# Designing a minibinder against a bacterial disulfide oxidoreductase

A single tryptophan, the only one in the target sequence, stood out at the binding site of this bacterial disulfide oxidoreductase. Its broad indole ring lay on a helix, near a methionine, a proline and a stretch of nonpolar loop. The binder was an 88-residue helical minibinder. All structures and binding outcomes described here were computed, not measured.

Target sequence: MNLKEVNMKITADTILEEILTNYPETIPILARYGFYGVSCPAEMWASLKIVAQSRGILLEPLLDDLNRAIGTN

Starting binder: NAARRFLFGSAEGPALERKVRAWFREFVKARVEREKPPGLHVDDRRVDRLADRYGARLYRDLRKTTSSRETFRAPRRLADEVVRRLLN

This is the structural model for those sequences.
């Protein structure tokens, strides 16, 4: 298996916990979309799609910004 | 530390301990529900005891860290241990 040591792409199905634990530098990006903290700890295990839907965040712009920040786009 | 505020808000001192333990309980219970095989019954009392034990450990670990990365990694690591003990 040739997985790079560099970033994996964040998708609609990526779990929030994976994003935050692997890329805490994304916190300021989430804040730009009004996402300032985990309101319910169970949300940590939700996909980014579900998190965005529940918070009224547009998924595609968020995905683009997150992937740009982690070096994947 | 930005990770600490993101997870636990502005709580400090005894309020922080209560917040961390309550947060971890819900964090790990959701993880267990996500991971358990369909139809498997998991004893709620056992889940609660492990969540309580590992939540106390989480708080002690977080008091020692200034790192955003470790602040996120510690709950993941401890939840992995709870899942292993409940589901393996």
């Amino acid at each position: 298996m040739n997985l790079k040591e560099v970033n994996m792409k964040i998708t609609a199905d990526t779990i929030l916990e994976e994003i935050l634990t692997n890329y805490p530098e994304t916190i300021p990006i989430l804040a730009r979309y009004g996402f300032y903290g985990v309101s319910c700890p169970a949300e940590m295990w939700a996909s980014l799609k579900i998190v965005a839907q529940s918070r009224g965040i547009l998924l595609e712009p968020l995905l683009d910004d997150l992937n740009r920040a982690i070096g994947t786009n | 530390n930005a990770a600490r505020r993101f997870l636990f808000g502005s709580a400090e001192g005894p309020a922080l301990e209560r917040k961390v333990r309550a947060w971890f309980r819900e964090f790990v219970k959701a993880r267990v529900e996500r991971e358990k095989p369909p139809g498997l019954h998991v004893d709620d009392r056992r889940v609660d005891r492990l969540a309580d034990r590992y939540g106390a450990r989480l708080y002690r670990d977080l008091r020692k860290t200034t790192s955003s990365r470790e602040t996120f990694r510690a709950p993941r690591r401890l939840a992995d241990e709870v899942v292993r003990r409940l589901l393996n």

At the start, the binder's first helix laid F6 against the target's L20, I27 and F35–V38 loop. Its second helix faced the target's P41, A42, M44 and the tryptophan, W45, while its fourth ran along the target's E17–I27 stretch. Each design made several binder replacements in the incumbent, the best design so far, and these were carried forward only if the design improved on it.

## Design 1: L7->F, F27->Y, R76->M

Together, L7->F, F27->Y and R76->M were predicted to be severely damaging. The binder's L7 and F27 had both rested on the target's M44, and its R76 had formed a salt bridge with the target's E17. Methionine cannot supply that charge, but the model found no reliable binding arrangement, so the new contacts could not be assessed.

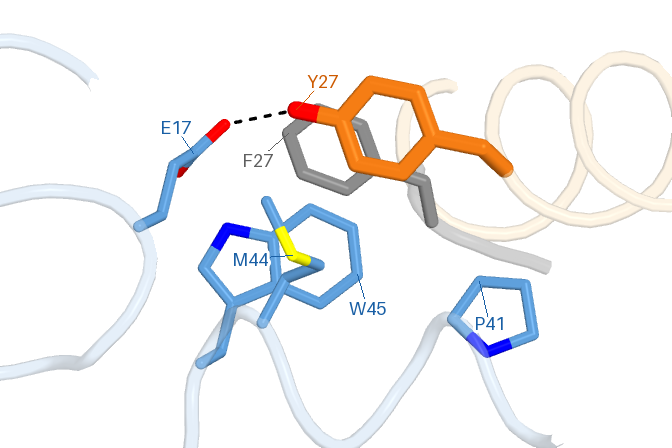
F27->Y beside the target's E17, P41, M44 and W45, with the old side chain gray, the new one orange and target residues blue. The close-ups each come from a single predicted structure, whose polar contacts are dashed; only those that persist from model to model count as bonds in the text.

## Design 2: R31->M, R69->F

The pair R31->M and R69->F was predicted to be damaging. M31 lay against the target's W45, as arginine had. R69 had paired with the target's E25, hydrogen-bonded to the N22 backbone and leaned on P24, whereas F69 only grazed T21 and N22. Losing those polar links was a plausible cause, though the binder's F27 also lost its backbone hydrogen bond to the target's W45.

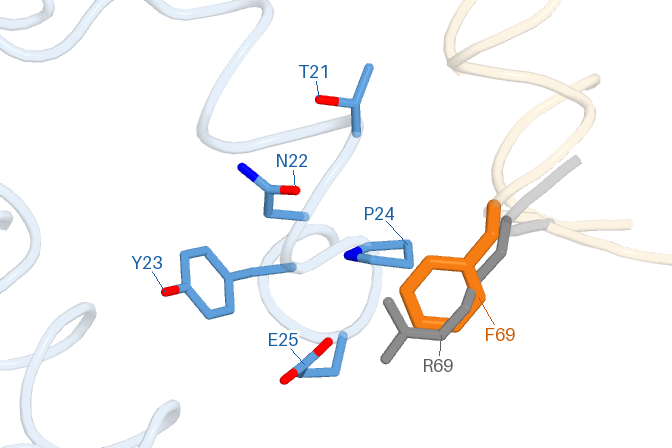
R69->F with the target's T21, N22, P24 and E25.

## Design 3: A3->V, F27->Y, F72->I, R73->P

Combining A3->V, F27->Y, F72->I and R73->P was predicted to be highly damaging. Y27 kept the old contacts and added a hydrogen bond to the target's E17, while V3 remained peripheral. However, F72 had covered the target's L20, T21, P24 and I27, and the smaller I72 made no lasting contact. The neighboring proline, which cannot donate a backbone hydrogen bond, may also have disturbed the binder's fourth helix.

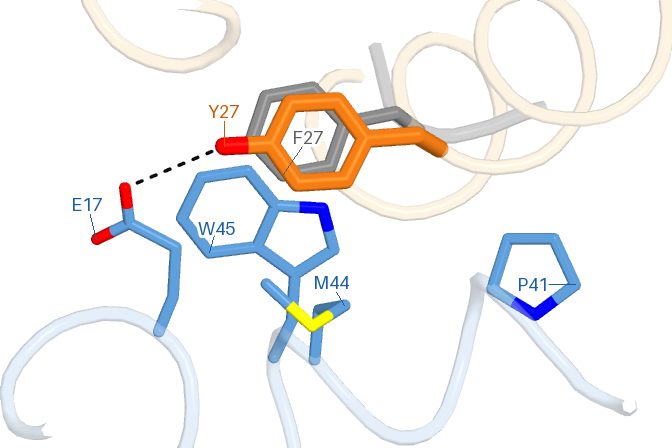
F27->Y among the target's E17, P41, M44 and W45.

## Design 4: E26->D, F72->M, R76->L

E26->D, F72->M and R76->L were predicted to be very damaging, leaving no dependable model of the complex. Aspartate shortened a side chain that had touched the target's P41, methionine removed the ring over the target's L20 and P24, and leucine could not pair with the target's E17. Their separate effects were unresolved.

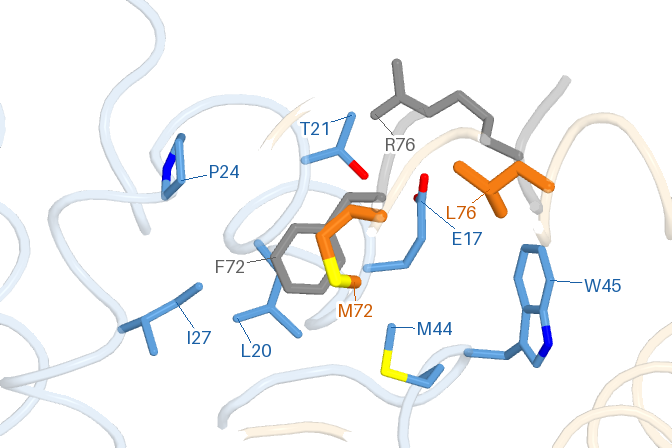
F72->M and R76->L near the target's E17, L20, T21 and P24.

## Design 5: E26->I, R31->Y, R76->H

The design carrying E26->I, R31->Y and R76->H was predicted to be severely damaging. The original residues had met the target's P41, W45 and E17, respectively, but the new binder could not be placed with confidence. Histidine is shorter than arginine and mostly neutral, so it was probably a poor partner for the glutamate.

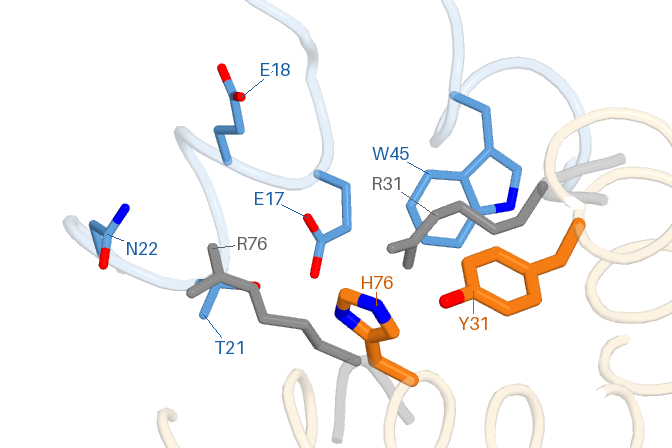
R76->H and R31->Y with the target's E17, T21 and W45.

## Design 6: R34->K, R76->E

R34->K with R76->E was predicted to be highly damaging, and the binder's position became uncertain. Lysine preserved the charge of R34 but lacked its flat guanidinium group, which can stack on rings like the target's W45. The more drastic change was at binder position 76, where a negative charge would be expected to repel the target's E17.

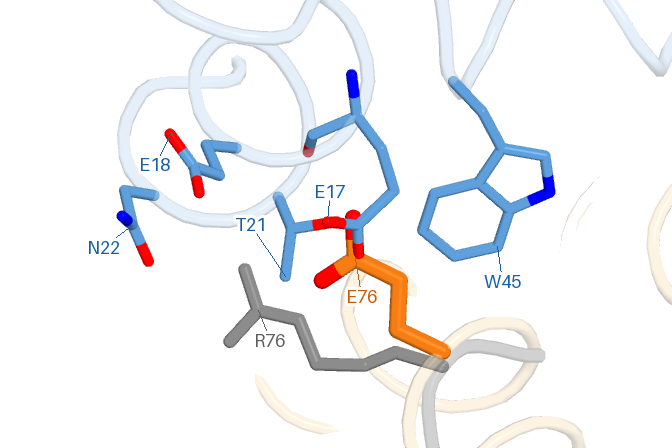
R76->E, laid onto the incumbent's pose, near the target's E17, E18 and T21.

## Design 7: F6->K, R69->E, F72->V

The prediction for F6->K, R69->E and F72->V was that they would be severely damaging. No credible complex emerged. Lysine brought a charge to the target's nonpolar patch around L20, I27 and V38, glutamate reversed the charge facing the target's E25, and valine offered much less surface than F72. Any of these could have contributed.

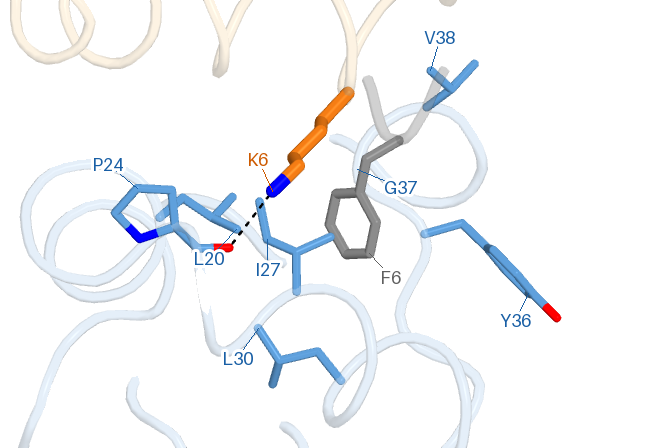
F6->K beside the target's L20, I27, Y36 and V38.

## Design 8: F6->Q, S68->F

F6->Q and S68->F were predicted to be very damaging. Q6 retained the backbone-to-backbone hydrogen bond with the target's V38, which needs no particular side chain, but lost all the packing of the ring. F68 settled against the target's P24 and I27, where serine had only brushed P24, and the binder's F72 lost touch with P24. The new packing apparently did not make up for the old.

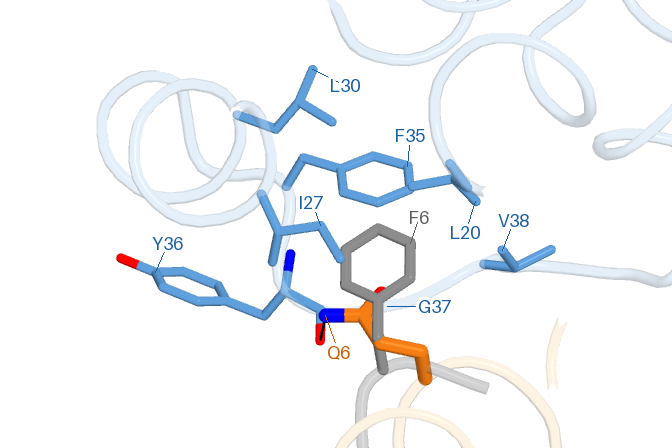
F6->Q with the target's L20, I27, F35, Y36 and V38.

## Design 9: A2->L, F6->M, E26->D, A30->V

As a group, A2->L, F6->M, E26->D and A30->V were predicted to be damaging. L2 spread over the target's I27, P28, A31 and Y36, D26 stayed on the target's P41, and V30 traded the target's A42 for W45. M6 held the target's F35 and Y36, reached A31 and added a backbone hydrogen bond to G37, but no longer packed against L20, I27 or V38. This suggested that shape mattered at binder position 6, beyond hydrophobicity alone.

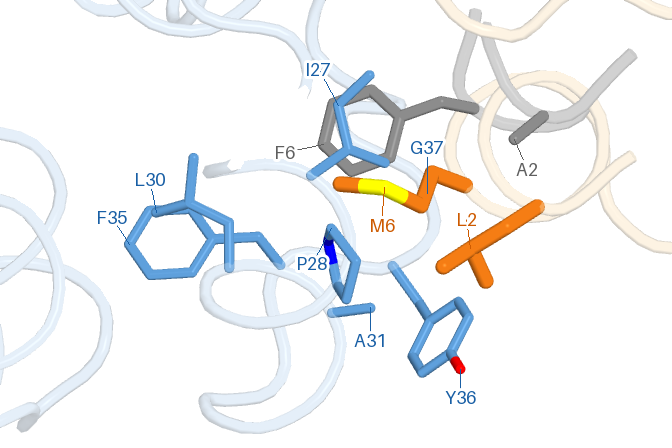
F6->M and A2->L near the target's I27, P28, A31, F35 and Y36.

## Design 10: E26->D, A30->K, S68->A, F72->W

E26->D, A30->K, S68->A and F72->W were predicted to be severely damaging, with no trustworthy placement of the binder. Lysine replaced a small residue against the target's A42, and tryptophan enlarged the ring over the target's L20 and P24. Crowding was possible at either spot. The replacements at binder positions 26 and 68, near the target's P41 and P24, were chemically milder.

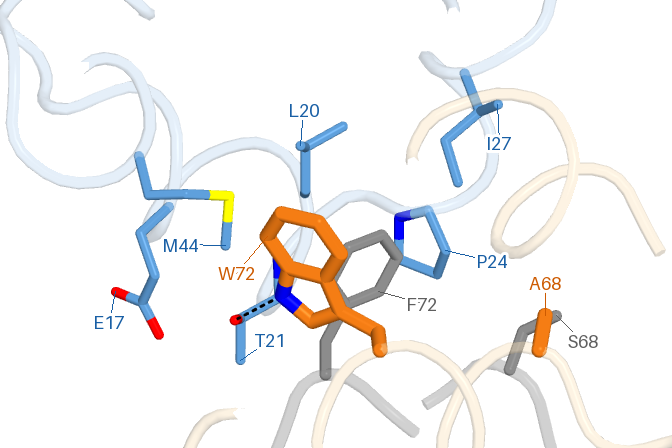
F72->W and S68->A with the target's L20, T21, P24 and I27.

## Design 11: R31->F, F72->L, R73->S

The set R31->F, F72->L and R73->S was predicted to be damaging. F31 still met the target's W45, and S73 skimmed the target's T21 much as arginine had. L72 kept the target's L20, T21 and P24 but fell short of I27. Elsewhere, the binder's F27 left the target's E17 and its R76 reached W45. These modest shifts did not clearly explain the decline.

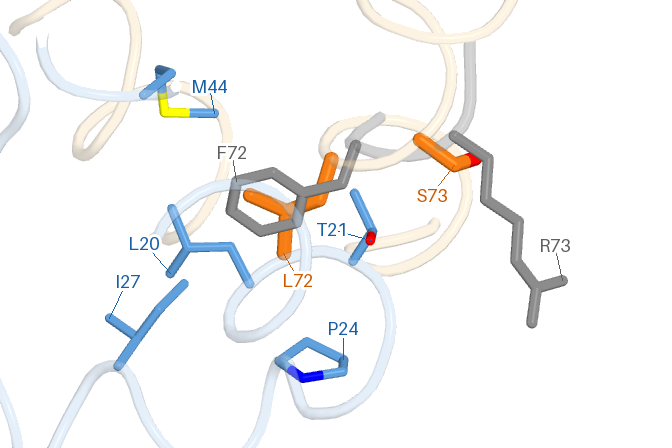
F72->L and R73->S beside the target's L20, T21, P24 and I27.

## Design 12: F6->L, L7->E, R34->Y

F6->L, L7->E and R34->Y were predicted to be highly damaging, and yielded no reliable complex. Leucine offered the target's F35–V38 loop less surface than phenylalanine, while glutamate put a charge where L7 had touched the target's nonpolar M44. Both plausibly loosened the first helix's hold. How tyrosine suited the target's W45 remained unknown.

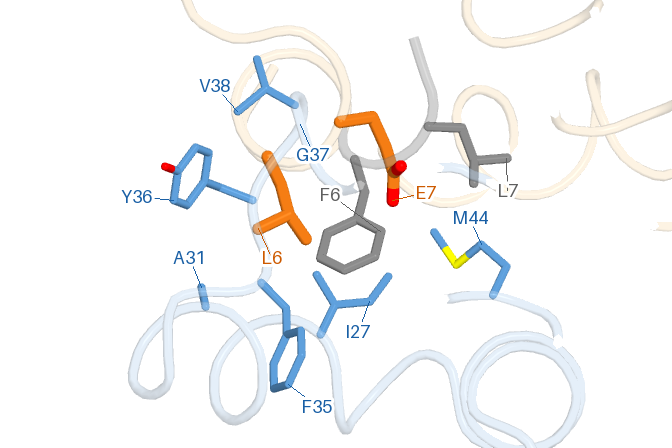
F6->L and L7->E near the target's I27, Y36, V38 and M44.

## Design 13: E26->S, R76->D

Pairing E26->S with R76->D was predicted to be severely damaging. The binder again lacked a well-defined position. Serine had less reach toward the target's P41, and aspartate replaced the salt-bridge partner of the target's E17 with a like charge. The starting binder remained the incumbent.

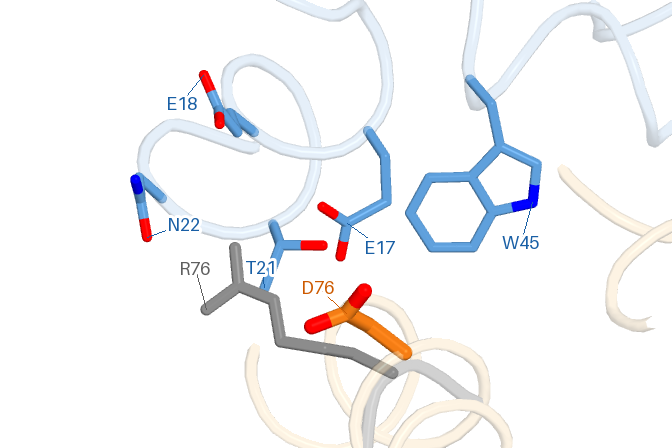
R76->D, laid onto the incumbent's pose, near the target's E17, E18 and T21.

## Design 14: A11->L, L40->Q

A11->L and L40->Q were predicted to be advantageous, and this design became the incumbent. Both positions lay in binder loops, and neither made a persistent target contact before or after. The contacts therefore did not explain the gain, which may have arisen within the binder's own fold.

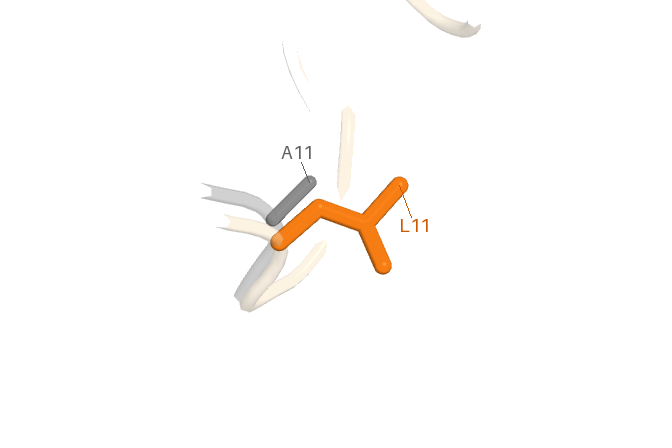
A11->L, with no target residue close enough to be drawn.

## Design 15: E26->K, S68->G, R76->K

Against the new incumbent, E26->K, S68->G and R76->K were predicted to be very damaging, and no convincing complex formed in the model. K76 preserved the positive charge, but perhaps not arginine's reach and hydrogen-bonding geometry toward the target's E17. The other replacements confounded that reading: K26 reversed a charge beside the target's P41, and glycine could have loosened the binder's fourth helix.

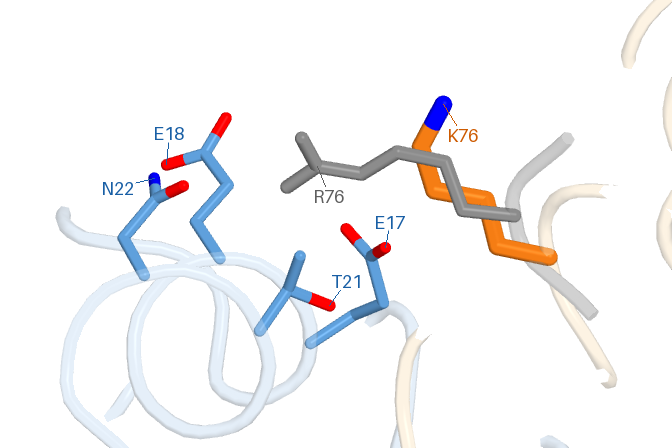
R76->K with the target's E17, E18, T21 and N22.

## Design 16: S10->P, D44->P, D52->E, F72->M

The combination of S10->P, D44->P, D52->E and F72->M was predicted to be advantageous and was carried forward. Only binder position 72 touched the target. Methionine kept the target's L20 and made a backbone hydrogen bond with T21, but gave up P24 and I27. The binder's R76 gained a hydrogen bond to the target's N22, while its A30 left A42.

The prolines, in a loop and in the third helix, may have stiffened the binder, though no replacement was isolated. F72->M had also appeared in design 4, so it was evidently tolerated in at least one setting.

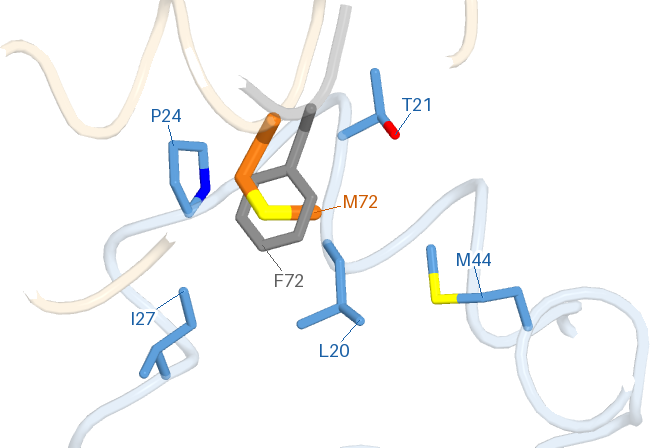
F72->M beside the target's L20, T21, P24 and I27.

## Design 17: F6->E, E26->K, R34->K

F6->E, E26->K and R34->K were predicted to be severely damaging, leaving the binder's placement unresolved. In the incumbent, F6 had nestled among the target's L20, I27, L30 and F35–V38 loop, where burying a carboxylate would probably be costly. The lysines also altered side chains that had rested on the target's P41 and W45.

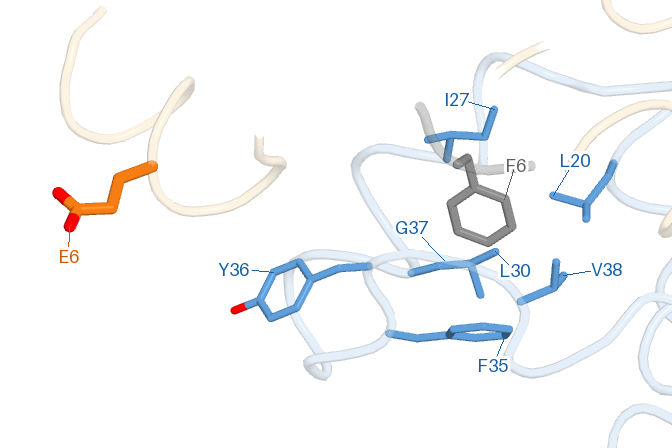
F6->E, laid onto the incumbent's pose, among the target's L20, I27, L30, Y36 and V38.

## Design 18: W23->K, P75->F, A79->V

W23->K, P75->F and A79->V were predicted to be advantageous, giving a new incumbent. W23 had lain on the target's P41 and M44, whereas K23 hydrogen-bonded to the backbone of the target's V38. Binder positions 75 and 79 had made no stable contact, but now F75 packed against the target's M44 and W45, and V79 against W45.

The binder's F27 gained the target's V38 and P41, losing E17 and its backbone hydrogen bond to W45. The binder's A30 also reached P41, and its R76 lost the bond to the target's N22. Fuller nonpolar coverage of the tryptophan and removal of a helical proline were both plausible benefits, but could not be separated from the effect of K23.

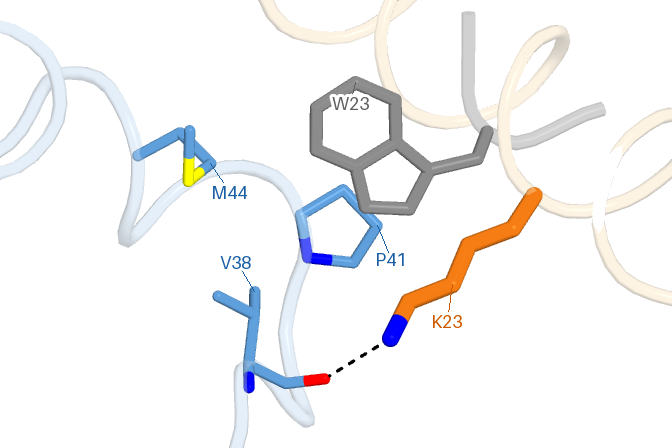
W23->K with the target's V38, P41 and M44.

## The final binder

Design 18 was the best overall, combining its own replacements with those of designs 14 and 16. It had a confidently modelled interface and was predicted to bind far better than the starting design.

Final binder: NAARRFLFGPLEGPALERKVRAKFREFVKARVEREKPPGQHVDPRRVDRLAERYGARLYRDLRKTTSSRETMRAFRRLVDEVVRRLLN

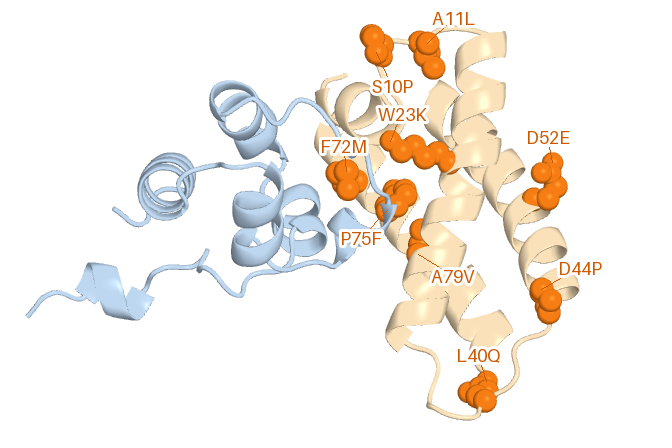
The final complex, with the target pale blue, the binder pale orange and side chains that differ from the start as orange spheres.

## What the predictions favored at this site

The predictions favored phenylalanine at binder position 6, against the target's L20, I27, L30 and F35–V38 loop, and arginine at position 76, paired with the target's E17. Every design replacing either was damaging, although other replacements always came along. They also favored keeping the binder's R69 opposite the target's E25.

Around the target's P41, M44 and W45, the preferred binder offered nonpolar side chains at L7, F27, F75 and V79, a small A30, and the long side chains of E26, R31 and R34. Its K23 supplied a hydrogen bond to the target's V38 backbone. Binder position 72 accommodated phenylalanine or methionine over the target's L20 and T21.

The features to avoid, by these predictions, were polar or charged side chains at binder position 6, acids facing the target's E17 or E25, and short branched residues at binder position 72.